Nanobody replacements against a helix-and-strand site on a bacterial monooxygenase

The target is an antibiotic biosynthesis monooxygenase from the Terrabacteria group, and the binder is a nanobody. Residues are numbered sequentially along each chain shown, so the nanobody numbers follow no standard antibody scheme.

Target sequence: MGFRRAPLNDLYTHGRWVVKEGAQEKLRAAWQEFAEWTSENVPGAIPGQARLLEDLDDPRVFYSFGPWESLEAIAAWRANPGFQERIGRIREVLDSVETHTLRTVVAR

Starting nanobody: EVQLVESGGGVVQPGGSLRLSCVASRIDFRIYALAWYRQTPGNQRDWLATIMRSGSTVYADSVKGRFTVSRDNAKNTVYLQMNSLRPEDTALYYCRDEIFDYWGQGTLVTVSS

Predicted complex (target, then binder):
């Protein structure tokens, strides 16, 4: 029995989402729809690997990671009207959001 | 509140060059990527290029090789260097913060003889 190595992902988008008081489920639902739309409609999104994580130390904070094939795919995603529609709806339930575009420098 | 102000537009002959500037105020520039868009009359705004705080860049195929984006984080400014300009590059040029959906008012570039 052999194990296959998982493909190495080079690029990630990352978000730190601070929800308005009591809006945790609203963020969860909106982010899930956003991730599903992204996977189905945006070339270069890597399916099945996006995550929204709750911060166990701060109940209003969530972190997301999503892997991408290229910087071009990320730029096209952000320019897509569907992205703008969905990020706009998500912003309504947030106190703040901070985003980053990340490259893997160590993988195991 | 974030403000984005474009400048540097003007009239230029085909084959010429222009450099546009986008100055951002009241922004933690370390966090945001900024993008350039352009719009011709009666059409949607088209994405041209994006630059991240690190200086990493991405270009639309229509401008790749002719346009270069750069940034000066100390001045909160992003630049668009446009070379080998063509009449079809005539447009109103905008910079944009896509996460917060902030736009400048734009700067006009006209390429004509």
């Amino acid at each position: 029995m052999g194990f296959r190595r998982a493909p190495l992902n080079d690029l990630y988008t990352h978000g730190r989402w601070v929800v308005k008081e009591g809006a945790q489920e609203k963020l969860r639902a909106a982010w899930q729809e956003f991730a599903e739309w992204t996977s189905e409609n945006v070339p270069g999104a890597i399916p099945g690997q996006a995550r929204l994580l709750e911060d166990l130390d701060d109940p209003r904070v969530f972190y997301s990671f999503g892997p991408w094939e290229s910087l071009e795919a990320i730029a096209a995603w952000r320019a897509n009207p569907g992205f703008q529609e969905r990020i706009g709806r998500i912003r309504e339930v947030l106190d703040s959001v901070e985003t980053h575009t990340l490259r893997t420098v160590v993988a195991r | 509140e974030v403000q984005l102000v474009e400048s540097g537009g003007g009239v230029v002959q085909p084959g010429g060059s222009l450099r546009l500037s986008c100055v951002a105020s009241r922004i933690d520039f370390r966090i945001y990527a900024l993008a350039w868009y352009r719009q011709t009359p009666g059409n949607q705004r088209d994405w041209l290029a994006t630059i991240m705080r690190s200086g990493s860049t991405v270009y639309a195929d229509s401008v790749k090789g002719r346009f270069t984006v750069s940034r000066d984080n100390a001045k909160n400014t992003v630049y668009l260097q446009m070379n080998s300009l063509r009449p079809e590059d005539t447009a109103l040029y905008y910079c944009r913060d896509e996460i917060f959906d902030y736009w400048g008012q734009g700067t006009l570039v006209t390429v004509s003889s």

The site combines a helical surface, running from target Leu71 to Arg91, with a strand from target Ser96 to Thr101. The helices offer small and greasy residues (Leu71, Ala75, Ala79, Phe83, Ile87) beside polar and charged ones (Glu72, Arg78, Gln84, Arg91). In the starting model, binder Trp47, in the framework, lies against target Ala75 and Ala79. In CDR2, Val58 covers target Leu71, Glu72 and Ala75, while Met52 meets Thr101. In CDR1, Ile31 rests on target Glu98. In CDR3, Arg96 hydrogen-bonds to target Gln84, Glu98 lies along Arg78, Ile99 touches Thr99 and Phe100 covers Val97; the backbones of binder Glu98 and Ile99 also hydrogen-bond to target Gln84 and Arg91.

Structures and outcomes alike are computed predictions, with no experiment behind them. Each design is compared with the parent, the best design so far.

What V58I does to binding, by prediction, is weaken it, and by a large margin. Position 58 is in CDR2, where the parent's valine sits against target Leu71, Glu72 and Ala75. The model cannot place the isoleucine reliably. The change adds only a little greasy bulk, so a likely reason is that this spot has no room for it. The parent keeps Val58.

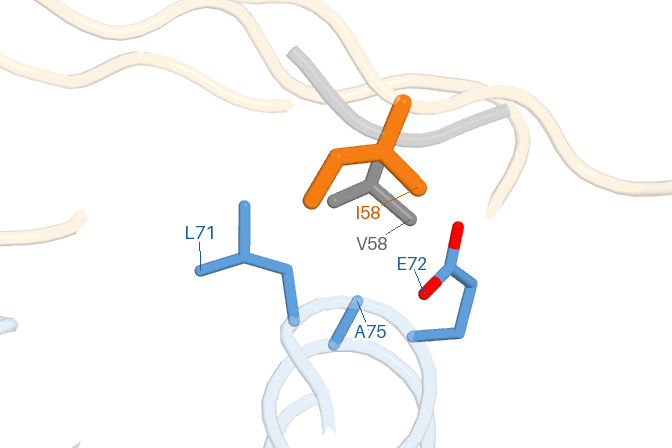
V58I in CDR2, with the old side chain in gray, the new one in orange and target residues Leu71, Glu72 and Ala75 in blue. Dashes in these pictures mark polar contacts in a single prediction; a bond that most other predictions lack is treated as absent in the text.

Bottom line on A33E: improved binding is predicted, by a large margin. Ala33, in CDR1, makes only slight contact with target Arg78. The glutamate forms a salt bridge with that arginine and a hydrogen bond to target Thr101, and binder Ile99 now also lies against Arg78. Placing a negative charge beside a positive one probably accounts for the gain. A33E is carried forward into the parent.

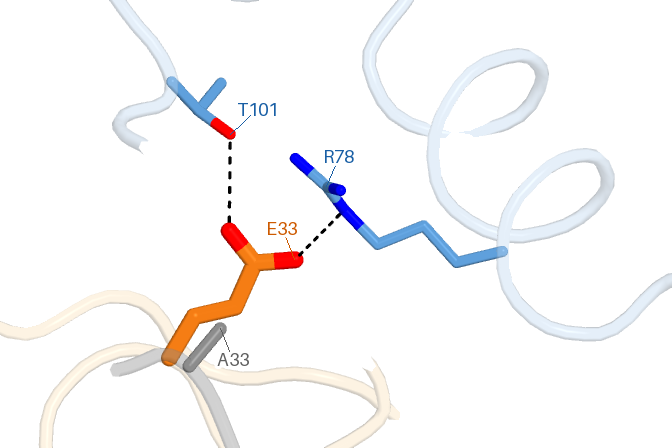
A33E in CDR1, with target residues Arg78 and Thr101.

If the combination of T50V, V58Y and I99E is tested, it should come out far behind the parent. Thr50 grazes target Ala75, Val58 covers Leu71 and Glu72, and Ile99, in CDR3, packs against Arg78, Phe83 and Thr99. None of the three new side chains is placed with confidence. Tyrosine at 58 is bulkier still than isoleucine, and glutamate at 99 puts a charge near greasy Phe83; either could hurt, but the design cannot separate them. The parent stands.

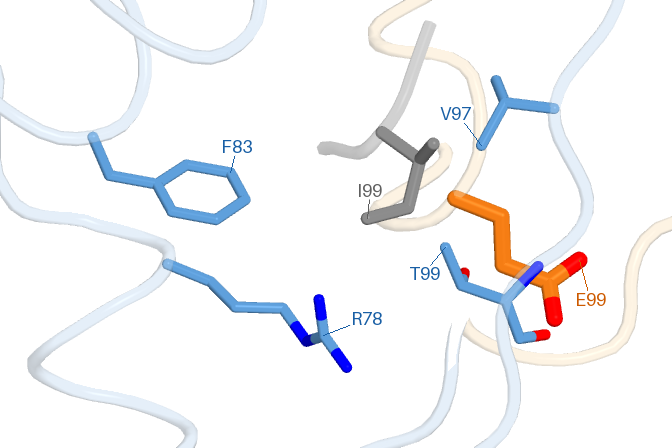
I99E in CDR3, laid onto the earlier design's pose, with target residues Arg78, Phe83, Val97 and Thr99.

The binder bearing E98D is predicted to engage the target far less tightly than the parent does. Binder Glu98, in CDR3, lies along target Arg78 while its backbone hydrogen-bonds to Gln84. Aspartate keeps the charge and both of these contacts, so the contacts do not explain the drop. The shorter side chain may simply be less well suited to the arginine. Glu98 stays in the parent.

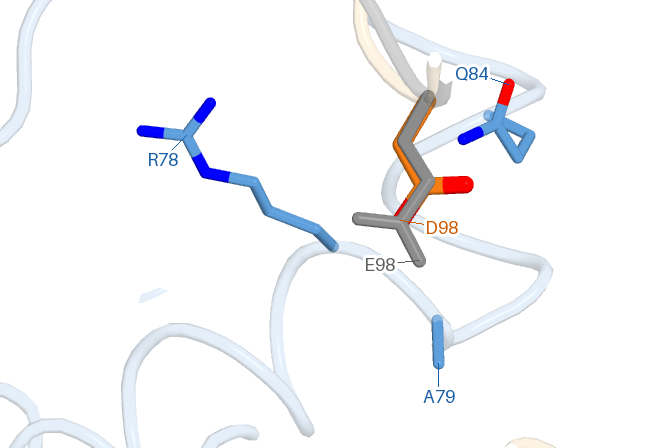
E98D in CDR3, with target residues Arg78, Ala79 and Gln84.

For D101L, the predicted call is that it reduces binding. Asp101, late in CDR3, lightly touches target Gln84 and Arg91. The leucine finds greasy neighbors in target Phe83 and Ile87, but the whole pose shifts: binder Arg96 no longer packs on Gln84, and binder Glu98 leaves Arg78. Some new contacts form elsewhere, including one from binder Gln44 to target Pro81. The local greasy match probably does not repay the disturbance. Asp101 stays.

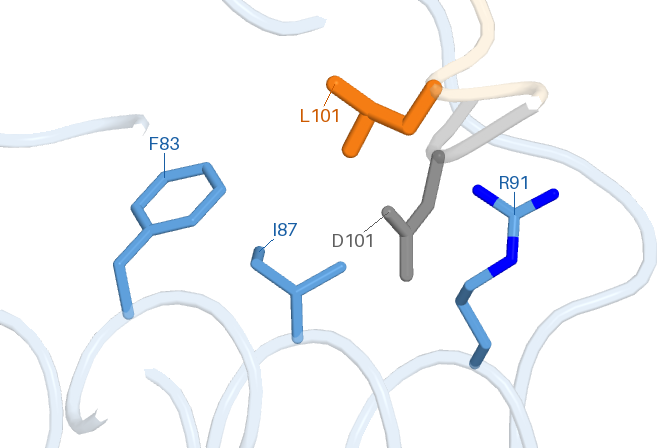
D101L in CDR3, with the old binder laid onto the new pose and target residues Phe83, Ile87 and Arg91.

What T50K, E98D and D101E together do to binding, by prediction, is weaken it greatly. In the parent, Thr50 and Asp101 touch the target only lightly, while binder Glu98 lies along Arg78. The model places none of the replacements reliably. E98D alone already carries a large predicted penalty, which may be enough to explain this result; what the other two contribute remains unknown. The parent is unchanged.

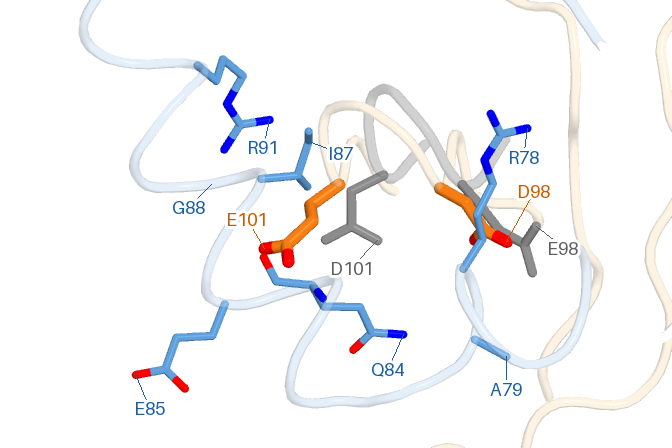
E98D and D101E in CDR3, with target residues Arg78, Ala79, Gln84, Glu85, Ile87, Gly88 and Arg91.

Bottom line on E33L: poorer binding is predicted. Glu33 holds the salt bridge to target Arg78 and the hydrogen bond to Thr101. Leucine still packs against Arg78 but can form neither polar contact, and binder Ile99 loses its own contact with that arginine. A new salt bridge between binder Lys64 and target Glu72 does not appear to compensate. The loss of charge is the likely reason, and Glu33 stays.

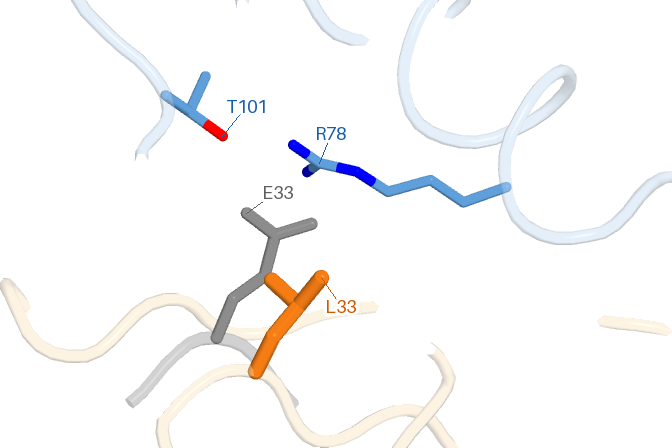
E33L in CDR1, with target residues Arg78 and Thr101.

If F29Y is tested, it should come out ahead of the parent. Position 29, in CDR1, has no steady contact with the target, either as phenylalanine or as tyrosine. The only recorded gain is remote: binder Phe100 now also packs on target Arg91. That hints at an indirect effect, but the contacts do not establish one. F29Y joins the parent.

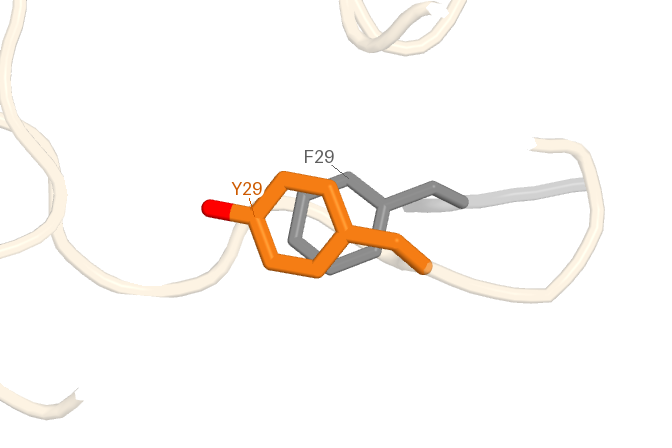
F29Y in CDR1, where no target residue is close enough to be drawn.

The binder bearing F100P is predicted to engage the target far less tightly than the parent does. Phe100, in CDR3, lays its aromatic ring against target Arg91 and Val97. The proline cannot be placed with confidence. It is smaller and not aromatic, so the loss of that broad ring is a reasonable explanation. Phe100 stays in the parent.

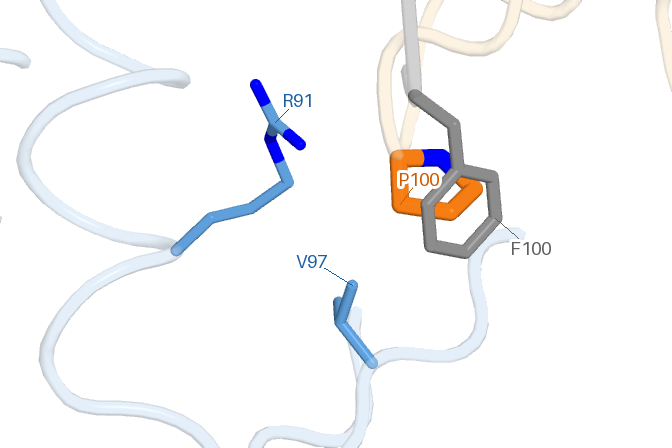
F100P in CDR3, with target residues Arg91 and Val97.

For Y32K, the predicted call is that it does nothing much to binding. Tyr32, in CDR1, brushes target Glu98 and His100. The lysine gains a salt bridge with target Glu98, as opposite charges allow, but binder Phe100 loses its packing on Arg91. Gain and loss may roughly cancel. With no clear advantage, Y32K is not carried forward.

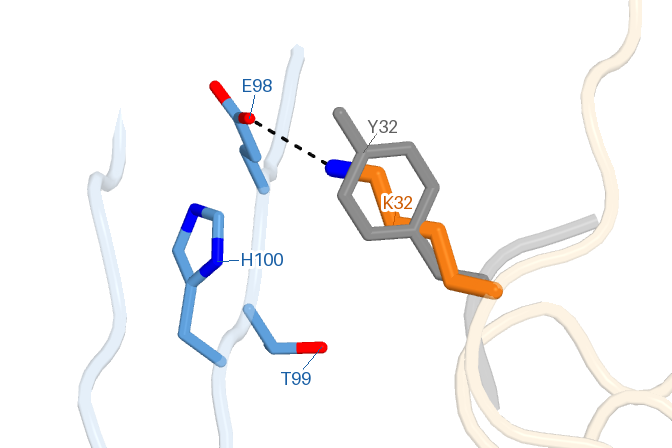
Y32K in CDR1, with target residues Glu98, Thr99 and His100.

What E98N does to binding, by prediction, is weaken it by a large margin. Asparagine still lies against target Arg78, and the backbone hydrogen bond to Gln84 remains, so once more the contacts do not show the cause. Asparagine is both shorter than glutamate and uncharged, which plausibly makes it a poorer partner for an arginine. Binder Glu98 stays.

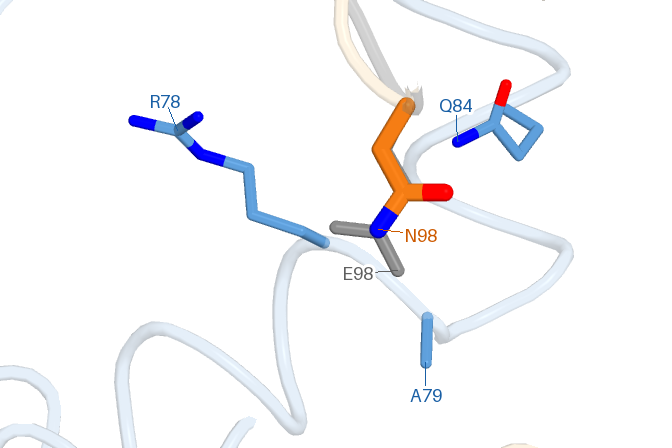
E98N in CDR3, with target residues Arg78, Ala79 and Gln84.

Bottom line on T57H, E98N and D101S combined: much poorer binding is predicted. Thr57, in CDR2, skims target Leu71, and Asp101 now packs on Gln84 in the parent. No new side chain has a reliable position. E98N is heavily penalized by itself, so it may dominate here, but the effects of T57H and D101S cannot be read from this design. The parent stands.

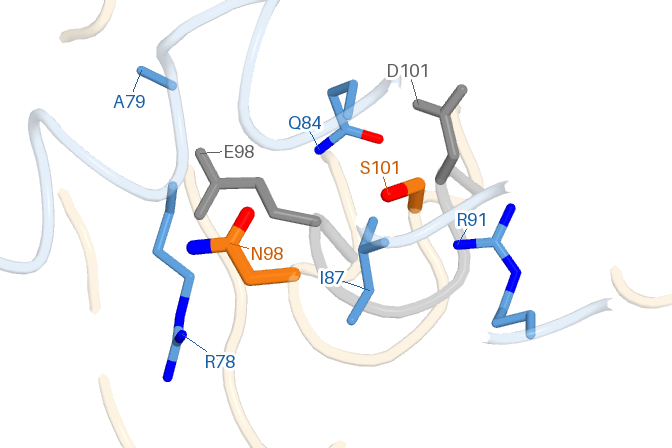
E98N and D101S in CDR3, laid onto the earlier design's pose, with target residues Arg78, Ala79, Gln84, Ile87 and Arg91.

If E33M, E98D and F100Y are tested together, the design should come out behind the parent. Methionine at 33 packs on target Arg78 but gives up the salt bridge and the hydrogen bond to Thr101. Aspartate at 98 forms a salt bridge with Arg78, and tyrosine at 100 keeps the packing on Arg91 and Val97 while adding a hydrogen bond to the backbone of Val97. Losing the charge at 33 is one plausible cost, though the shares cannot be divided. None of the three is kept.

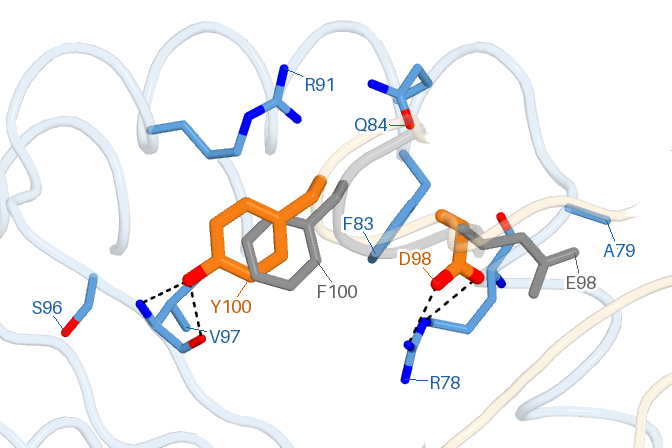
E98D and F100Y in CDR3, with target residues Arg78, Ala79, Phe83, Gln84, Arg91, Ser96 and Val97.

The binder bearing E98L is predicted to engage the target less tightly than the parent does. Leucine keeps the packing on target Arg78 and the backbone hydrogen bond to Gln84. Nearby contacts are reshuffled: binder Trp47 loses Ala75 and Ile99 loses Phe83, while binder Tyr32, Glu33 and Thr50 gain packing. Leucine has no charge to offer the arginine, a likely part of the cost. Glu98 remains.

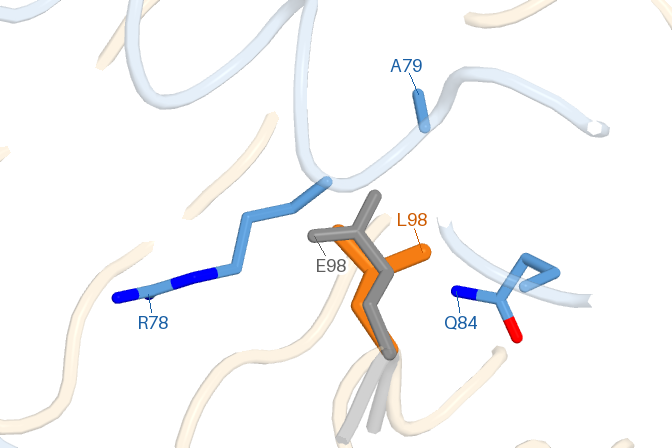
E98L in CDR3, with target residues Arg78, Ala79 and Gln84.

For M52L with S56I, the predicted call is that the pair enhances binding. Both positions are in CDR2. Met52 packs on target Leu71 and Thr101; leucine keeps only Thr101. Ser56 has no steady contact, whereas isoleucine just reaches Leu71, a greasy match. These small changes hardly explain the improvement, and the pair cannot be split. Both replacements enter the parent.

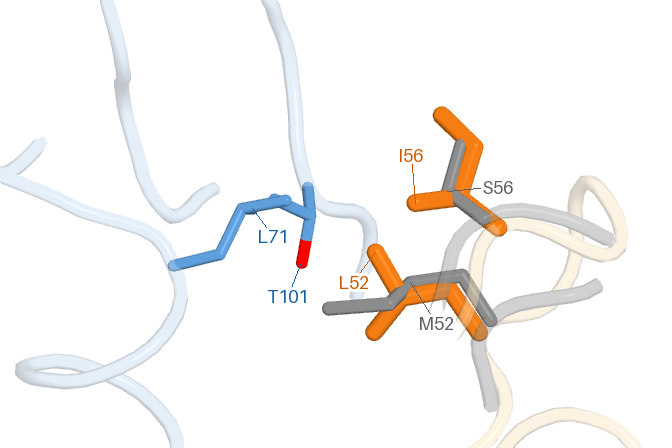
M52L and S56I in CDR2, with target residues Leu71 and Thr101.

What Y32P, S54G and F100Y together do to binding, by prediction, is strengthen it. Positions 32 and 54 have no steady target contact before or after. At 100, tyrosine keeps the ring against target Arg91 and Val97, and its side chain adds a hydrogen bond to the backbone of Val97. That polar gain is the only visible reason, but the design does not isolate it. All three are carried forward.

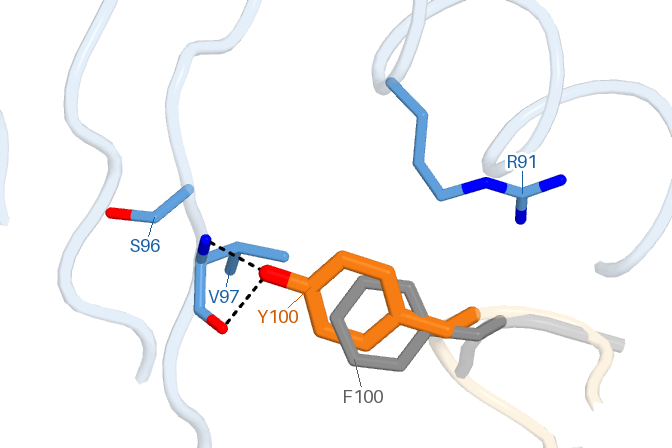
F100Y in CDR3, with target residues Arg91, Ser96 and Val97.

Bottom line on R96S with Y100S: poorer binding is predicted. Arg96 hydrogen-bonds to and packs on target Gln84, and serine makes no steady contact there. At 100, serine loses the ring and the hydrogen bond to Val97, only grazing Arg91. Binder Asp101 gains a salt bridge with Arg91, apparently too little to compensate. Two small side chains in place of large ones probably leave the site poorly covered. The parent keeps Arg96 and Tyr100.

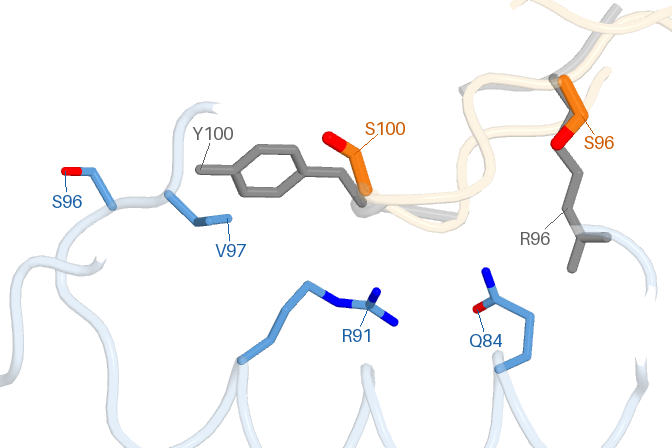
R96S and Y100S in CDR3, with target residues Gln84, Arg91, Ser96 and Val97.

If E33A, R53I and Y100F are tested together, the design should come out behind the parent. Alanine at 33 loses the salt bridge to target Arg78. Isoleucine at 53, in CDR2, cannot replace arginine's hydrogen bonds to His100 and the backbone of Thr99. Phenylalanine at 100 still packs on Arg91 and Val97 but loses the hydrogen bond to Val97. Every replacement removes a polar contact, a likely common cause, though their shares are unknown. The parent stands.

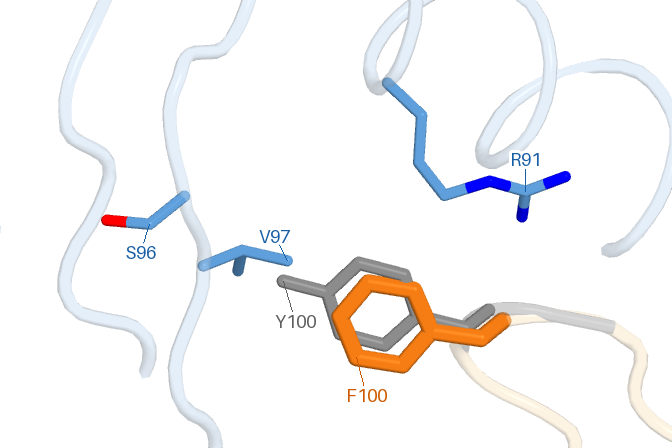
Y100F in CDR3, with target residues Arg91, Ser96 and Val97.

The binder bearing I56Y is predicted to engage the target about as tightly as the parent does. Ile56 barely reaches target Leu71. Tyrosine packs on it and adds a hydrogen bond to target Arg103, yet the prediction hardly moves, and the contacts do not say why. I56Y is not adopted.

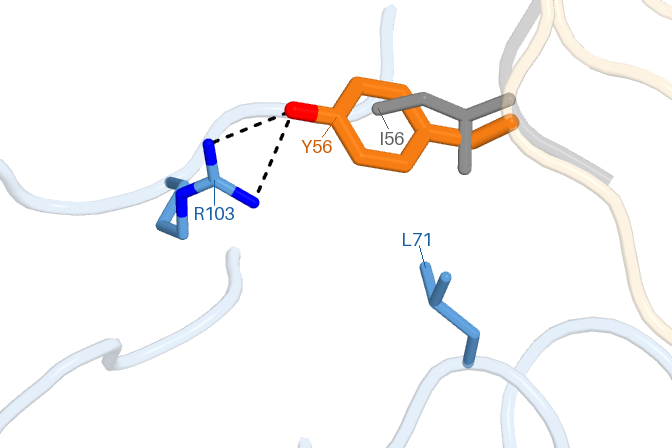
I56Y in CDR2, with target residues Leu71 and Arg103.

The best design overall is therefore the parent that I56Y leaves in place. It carries F29Y, Y32P, A33E, M52L, S54G, S56I and F100Y, and is predicted to bind far more strongly than the starting nanobody.

Final nanobody: EVQLVESGGGVVQPGGSLRLSCVASRIDYRIPELAWYRQTPGNQRDWLATILRGGITVYADSVKGRFTVSRDNAKNTVYLQMNSLRPEDTALYYCRDEIYDYWGQGTLVTVSS

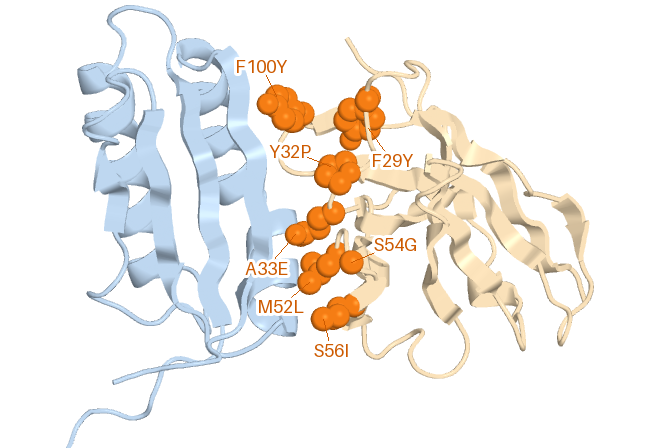
The whole final complex, with the target in pale blue, the binder in pale orange and the side chains that differ from the start as orange spheres.

What does this target want from a binder? The predictions favor a negative charge facing target Arg78. Glutamate at 33 gives the clearest single gain, and leucine there gives some of it back. Glutamate also looks best at 98, where aspartate, asparagine and leucine each fare worse alone, so both length and charge seem to matter.

At 58, the predictions favor valine: isoleucine fails alone, and tyrosine fails in company, so added bulk is best avoided. At 100 they favor an aromatic ring over Arg91 and Val97. Proline is heavily penalized; serine fares poorly alongside R96S. Tyrosine's extra hydrogen bond is attractive, but its advantage over phenylalanine is never isolated.

Arginine at 96 and 53 supplies hydrogen bonds, and isoleucine at 99 supplies greasy packing; they appear worth keeping, though each was changed only in combination. Leucine at 101 is best avoided, since it disturbs the pose. Trp47, against Ala75 and Ala79, was never varied.

Around this core there is more freedom. Position 56 accepts isoleucine or tyrosine about equally, and lysine at 32 costs little. Tyrosine at 29 helps without touching the target, a reminder that contacts alone do not explain every predicted gain.